The target is the DUF7674 domain-containing protein from Elizabethkingia meningoseptica.

Target sequence: MMHDKMVKINKKVATEYLKIFYPTIRTEITQLSTGNNFAGIMQAIINHMKLLLKESGVSIISYHMKSMEWLYRNGNSYIKDMIENLFIRSFESLKKLCEHQQWETLYQYIPVKFQEIHLEQIRQDELIINKG

Starting nanobody, numbered sequentially along the chain: QVQLVESGGGLVQAGGSLRLSCAASGYTFSINFYGWYRQAPGKERELVAGIFVESGTTYYADSVKGRFTISRDNAKNTVYLQMNSLKPEDTAVYYCAALRFNPGFSEYWGQGTQVTVSS

Here is the predicted structure of the unmutated complex.
Amino acid sequence: MMHDKMVKINKKVATEYLKIFYPTIRTEITQLSTGNNFAGIMQAIINHMKLLLKESGVSIISYHMKSMEWLYRNGNSYIKDMIENLFIRSFESLKKLCEHQQWETLYQYIPVKFQEIHLEQIRQDELIINKG
Amino acid sequence: QVQLVESGGGLVQAGGSLRLSCAASGYTFSINFYGWYRQAPGKERELVAGIFVESGTTYYADSVKGRFTISRDNAKNTVYLQMNSLKPEDTAVYYCAALRFNPGFSEYWGQGTQVTVSS
């Protein structure tokens, strides 16, 4: 099946979007962008999200989920892959930062599409472990 | 609250031009991004052009590059989509959208305007 990457936003446009959305880390995003390091930008955003969770609590996560869901919806296959393999993969480490009740609340902010992707990642990881 | 009202759609022959307008009203001070989306029957809605308010940076889908131009009139709070060299494949309902971030995330949509390109 051919990918329809021709009608979706690329990493340059995604970077501009992320700089505007995350003004407190804009300098770090800009520096990583200069080095053409989009994976580093995603990691910086994940680290920022975890810091805000510790400092400000669960409700801040809604902001990050909405931002990433928009980017996922409109992004090309590269952007989608980065969100799946970095941002969504980070949910397990995010869960470890939460008490049980906190995680239950936070999970309600996770878009259904991201929940599905995350569950599939867990299932695939379990299959790999059982093989080896 | 933000209201977006599209206008300028209609029927046009292939090779023709149309200019769509999106008038923004209400609490528009902190809008960060305007986009034009389109949705053809049986297809998913797609972002075809966008403009970041602060930088003026523009985005175009590959299918419309060189034919469509997004622009903004700050004084009128109006965003335009100039569509040239129209093709039947451009037939769709066109929607204006706006994003406000910092803080939070808000997405506003117009009701859409029909563009029909006949061969």

All structures and binding effects here are computed predictions, and none has been measured in an experiment.

## Round 1: F33->R

True or false: with F33->R, the binder no longer binds the target as well as the starting design. True, it is predicted to bind far less well.

In the binder's CDR1 loop, F33 rests against the target's W70. With arginine there, the model cannot place the binder with any confidence. The likely problem is that a flat, nonpolar ring suited to the tryptophan gives way to a flexible chain whose charge is costly to bury. The starting design remains the parent sequence.

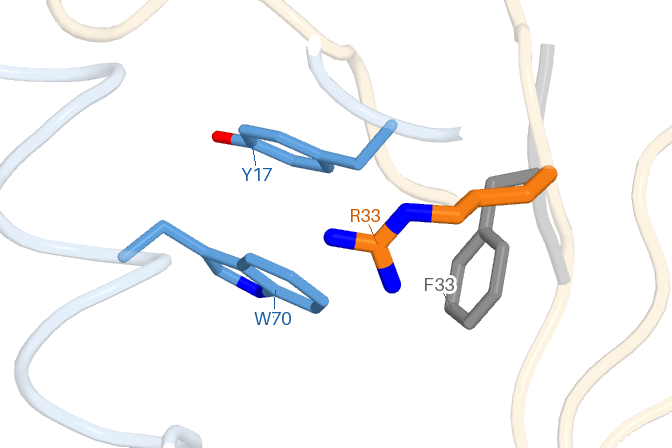
F33->R laid onto the earlier design's pose, with the old side chain in gray, the new one in orange and the target's Y17 and W70 in blue. Each close-up shows one of several predicted models, with close polar atoms joined by dashes; the discussion ignores those that don't recur across predictions.

## Round 2: N102->A

Would N102->A help or hurt the interaction with the target? It is predicted to hurt badly.

N102, in the binder's CDR3, makes no consistent contact with the target, yet the alanine variant has no reliable binding pose. The contacts don't explain this. Asparagine often stabilizes turns, so it may be holding the loop in shape.

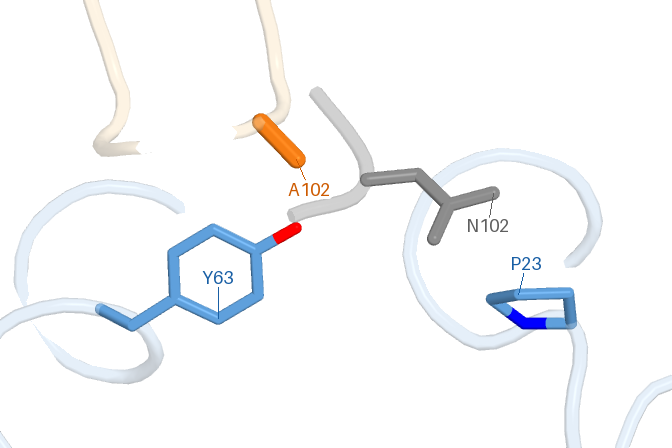
N102->A, shown with the target's P23 and Y63.

## Round 3: T57->D + N102->G

Is T57->D + N102->G expected to increase the binder's affinity for the target? No, a large decrease is expected.

T57 in CDR2 only grazes the target's E16, and an aspartate would put one negative charge beside another. Glycine at binder position 102 removes the asparagine again and may loosen CDR3. No convincing complex emerges, and either mutation could be responsible.

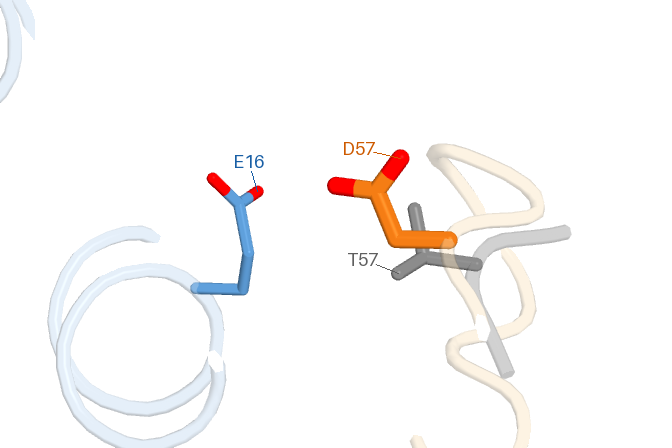
T57->D beside the target's E16.

## Round 4: N32->K

True or false: N32->K leaves the binder with a weaker hold than the parent sequence. False, it is predicted to bind better.

In CDR1, N32 lies against the target's I20, while lysine reaches both I20 and F21. Its long hydrocarbon stem plausibly suits these nonpolar residues better than a short amide, and its charged tip can stay in water.

CDR3 adjusts too. The binder's L99 gains the target's Y17 and F21, and the binder's F101 trades the target's Y17 and I20 for P23. K32 joins the parent sequence.

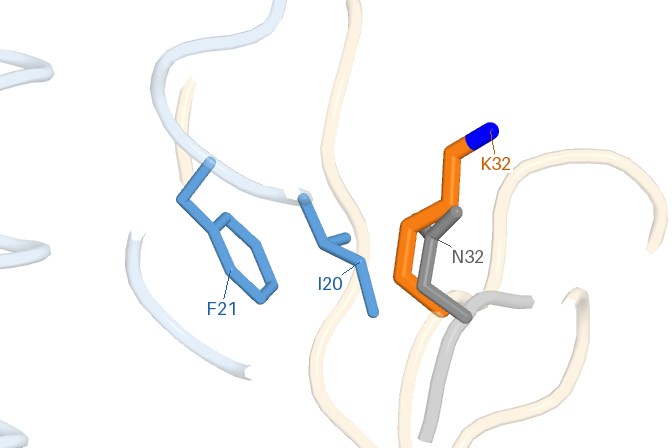
N32->K with the target's I20 and F21.

## Round 5: Y59->N + F105->Y

Would Y59->N + F105->Y help or hurt? The pair hurts predicted binding severely.

Y59 in CDR2 hydrogen bonds to the target's backbone at V7 and K8 and lies along K8, I9 and V13. F105 in CDR3 nestles among the target's F21, Y63, K66, S67 and W70. After the change, the binder has no dependable placement. Asparagine may be too short to do the tyrosine's work, and an added hydroxyl may fit poorly at 105, but this round cannot separate the two.

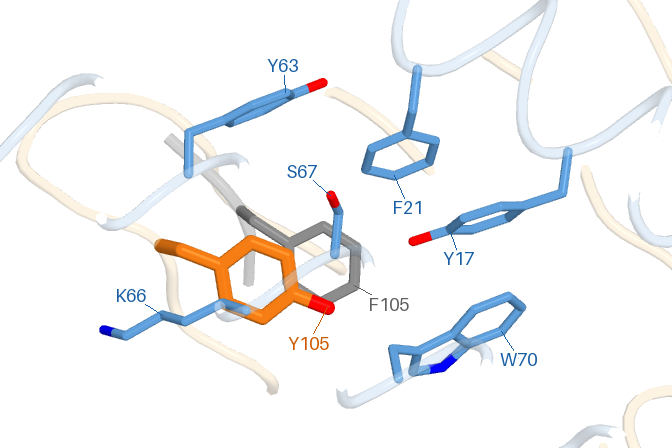
F105->Y among the target's Y17, F21, Y63, K66, S67 and W70.

## Round 6: L99->K

Should we expect L99->K to raise affinity? No, a steep drop is expected.

The binder's L99, in CDR3, touches three aromatic target residues: Y17, F21 and W70. With lysine, the model finds no clear way to bind, probably because a charge would be shut away from water among those rings.

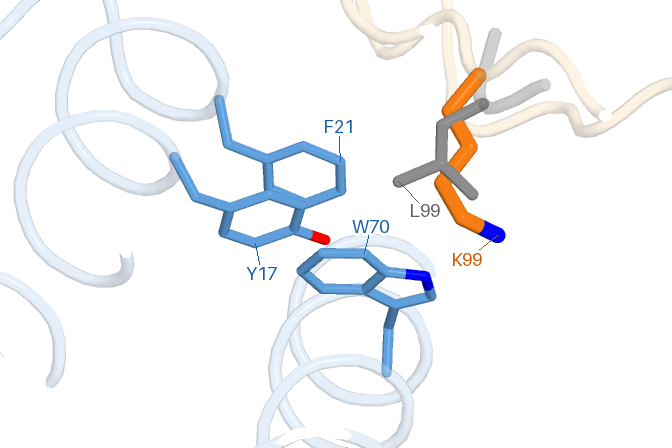
L99->K with the target's Y17, F21 and W70.

## Round 7: F33->D

True or false: with F33->D, the binder falls short of the parent sequence. True, its predicted binding is much weaker.

The ring that met the target's W70 is gone, and the bound pose becomes uncertain. Both charges have now fared badly at this CDR1 position, which suggests that losing the nonpolar ring matters more than the sign of the charge.

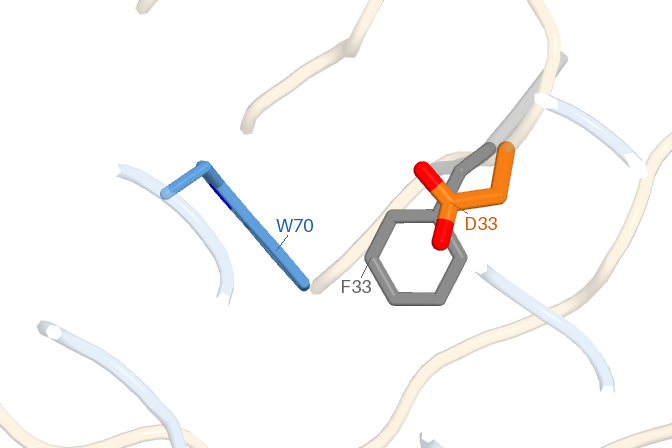
F33->D laid onto the earlier design's pose, next to the target's W70.

## Round 8: Y59->E + L99->N

Does Y59->E + L99->N help or hurt the interaction? In the model, it hurts a great deal.

Glutamate removes the binder's ring from the target's K8, I9 and V13, along with the tyrosine's capacity to donate a side-chain hydrogen bond. Asparagine puts a polar amide where leucine met the target's Y17, F21 and W70. Both give up nonpolar surface, and either might explain why no credible complex forms.

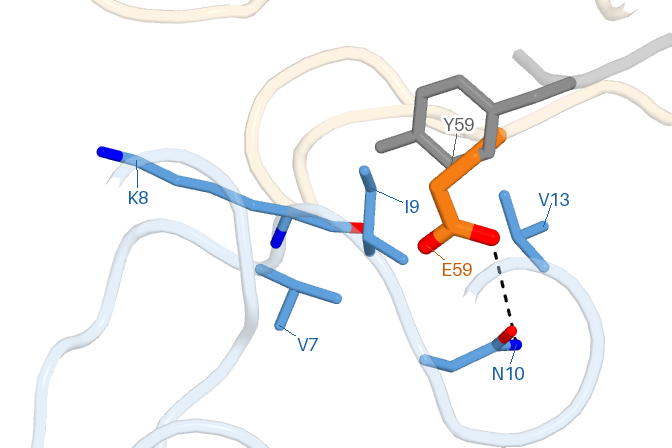
Y59->E with the target's V7, K8, I9, N10 and V13.

## Round 9: L99->Y

Is L99->Y expected to strengthen binding? No, it is expected to weaken it sharply.

A tyrosine might seem a natural partner for the target's Y17, F21 and W70, but this variant has no well-defined pose. The space that holds leucine may be too tight for a rigid ring with a polar tip. Together with the lysine and asparagine variants, this points to a compact, nonpolar side chain at binder position 99.

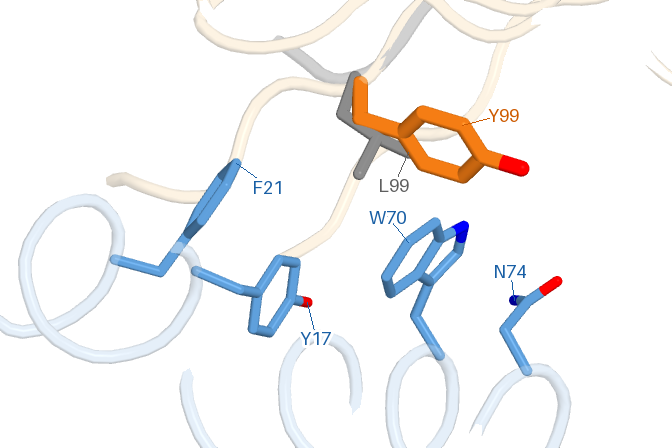
L99->Y laid onto the earlier design's pose, with the target's Y17, F21, W70 and N74.

## Round 10: T57->V + R100->A

True or false: T57->V + R100->A makes the binder less effective than the parent sequence. False, predicted binding improves.

Where the binder's T57 only brushed the target's E16, valine settles against it. Valine has a methyl in place of threonine's hydroxyl, which may suit the carbon stem of the glutamate. In CDR3, R100 had no lasting contact, and alanine just reaches the target's F21. Next door, the binder's F101 lets go of the target's F21 and P23.

Neither mutation can claim the gain alone, and both enter the parent sequence.

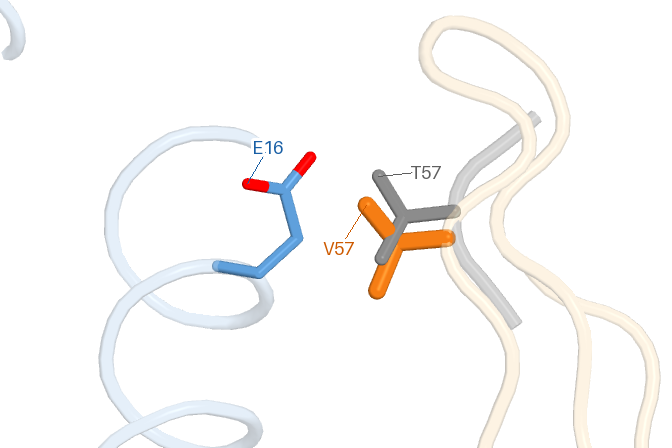
T57->V beside the target's E16.

## Round 11: Y59->Q + E107->Q

Would Y59->Q + E107->Q help or hurt? It is predicted to hurt, by a wide margin.

Glutamine at binder position 59 still lies along the target's K8, I9 and V13, though its backbone hydrogen bond goes to K8 instead of V7. In CDR3, E107 formed a salt bridge with the target's R73, whereas the neutral Q107 merely skims the target's W70. The binder's F101 regains the target's F21, which is not enough to compensate. The cost could come from the lost charge pair, the lost ring or both.

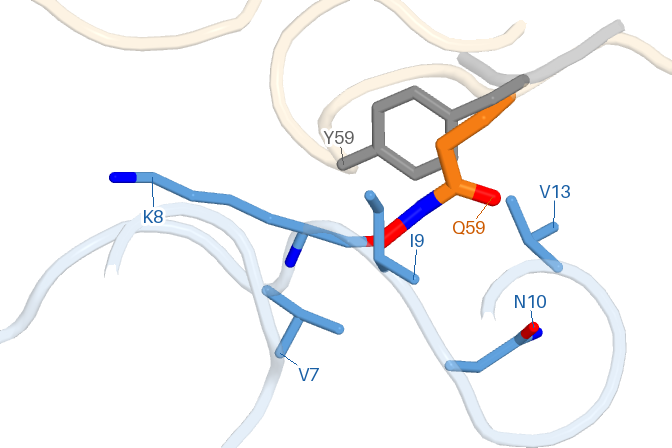
Y59->Q with the target's V7, K8, I9, N10 and V13.

## Round 12: F101->K

Is F101->K expected to increase affinity? Yes, an increase is expected.

By now, F101 in CDR3 contacts only the target's Y63. Lysine keeps that contact and adds the target's P23. This position probably lies at the rim of the interface, where a flexible chain can stretch across the surface and leave its charge in water. K101 is carried forward in the parent sequence.

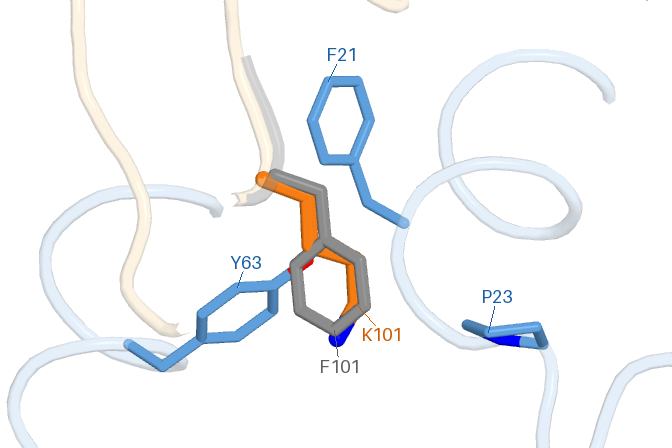
F101->K with the target's F21, P23 and Y63.

## Round 13: K32->R + F105->I

True or false: with K32->R + F105->I, the binder no longer matches the parent sequence. True, modelled binding is far weaker.

Arginine at binder position 32 meets the target's I20 and F21, as lysine did. Isoleucine at 105 keeps the target's F21, Y63, K66 and S67 but misses Y17 and W70, both of which the parent's phenylalanine reaches. The binder's framework residue L47 also loses the target's W70. These losses cast suspicion on the isoleucine, although the arginine may contribute.

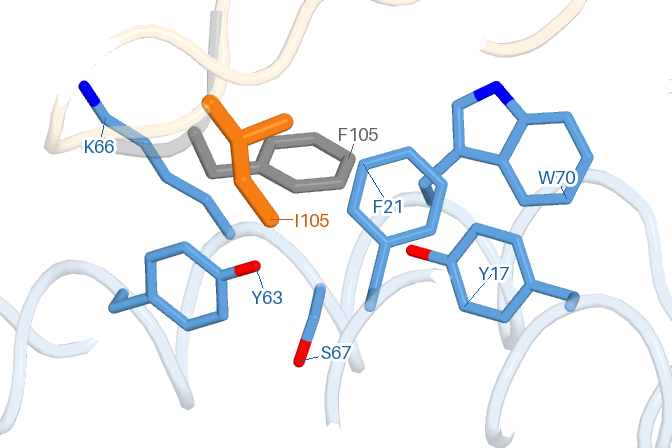
F105->I among the target's Y17, F21, Y63, K66, S67 and W70.

## Round 14: F105->L

Would F105->L help or hurt the interaction? It is predicted to hurt, though less than the previous pair.

Like isoleucine, leucine holds on to the target's F21, Y63, K66 and S67 and loses Y17 and W70. Elsewhere, the binder's framework residue D62 parts from the target's V7. Being nonpolar seems to do only part of the job here, with phenylalanine's longer, flat ring needed to span the pocket.

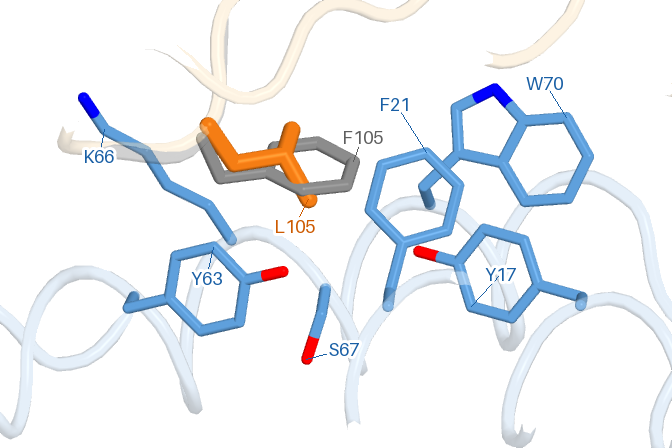
F105->L among the target's Y17, F21, Y63, K66, S67 and W70.

## Round 15: F105->Q

Should F105->Q be expected to raise affinity? No, a large fall is expected.

The binder's F105 touches four target rings, Y17, F21, Y63 and W70, as well as K66 and S67. Leucine preserved some of that packing, but glutamine leaves no trustworthy pose. Its amide would presumably have to shed water and get little back from such an aromatic pocket.

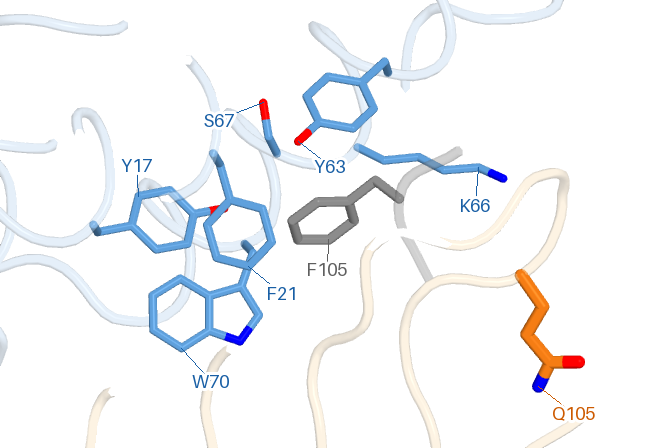
F105->Q among the target's Y17, F21, Y63, K66, S67 and W70.

## Round 16: E54->A + S55->T

True or false: with E54->A + S55->T, the binder binds less well than the parent sequence. False, it is predicted to bind about as well.

In CDR2, E54 leans on the target's I20 and forms a salt bridge with its R26. Alanine gives up the bridge and scarcely reaches I20, while threonine at 55 keeps serine's hydrogen bond to the target's E16. The bridge may be exposed and worth little, or the threonine may offset its loss. The parent sequence stays as it is.

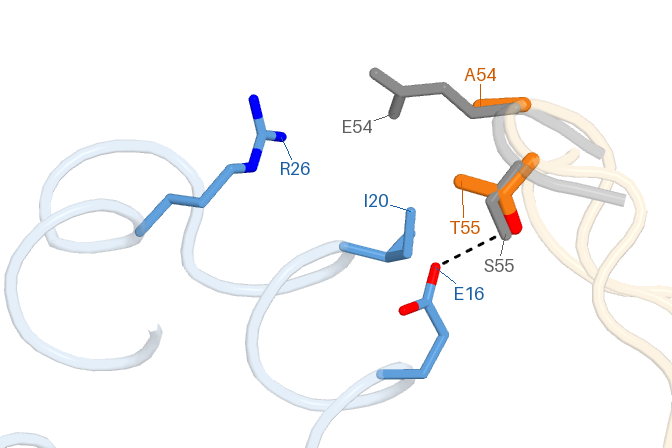
E54->A + S55->T with the target's E16, I20 and R26.

## What this target wants from a binder

The best design carries N32->K + T57->V + R100->A + F101->K. It has a confidently modelled interface and is predicted to bind far better than the starting nanobody.

Its sequence: QVQLVESGGGLVQAGGSLRLSCAASGYTFSIKFYGWYRQAPGKERELVAGIFVESGVTYYADSVKGRFTISRDNAKNTVYLQMNSLKPEDTAVYYCAALAKNPGFSEYWGQGTQVTVSS

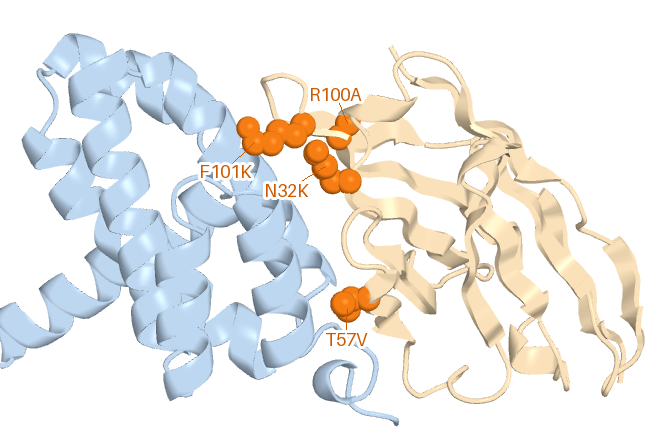
The whole final complex, with the target in pale blue, the binder in pale orange and the side chains that differ from the start as orange spheres.

Above all, the predictions favor well-fitted nonpolar side chains against the target's Y17, F21 and W70. On the binder, that means phenylalanine at 33 and 105 and a compact leucine at 99. They disfavor a charge at 33, lysine or tyrosine at 99, and smaller or polar replacements at 105.

Around this core, they favor keeping the binder's Y59 against the target's V7 to V13 stretch, and its E107 paired with the target's R73, although both were changed only alongside another mutation. The binder's N102 is also worth keeping despite having no steady contact. Its Y37, L47 and F52 contribute contacts but were never varied.

The room for predicted gains appears to lie at the edges. Lysine suits binder positions 32 and 101, where its stem can pack while its charge probably stays in water, and valine at 57 with alanine at 100 is favored as a pair. Near the target's E16, the predictions favor keeping a small hydroxyl side chain at binder position 55, and suggest caution about adding a negative charge at 57.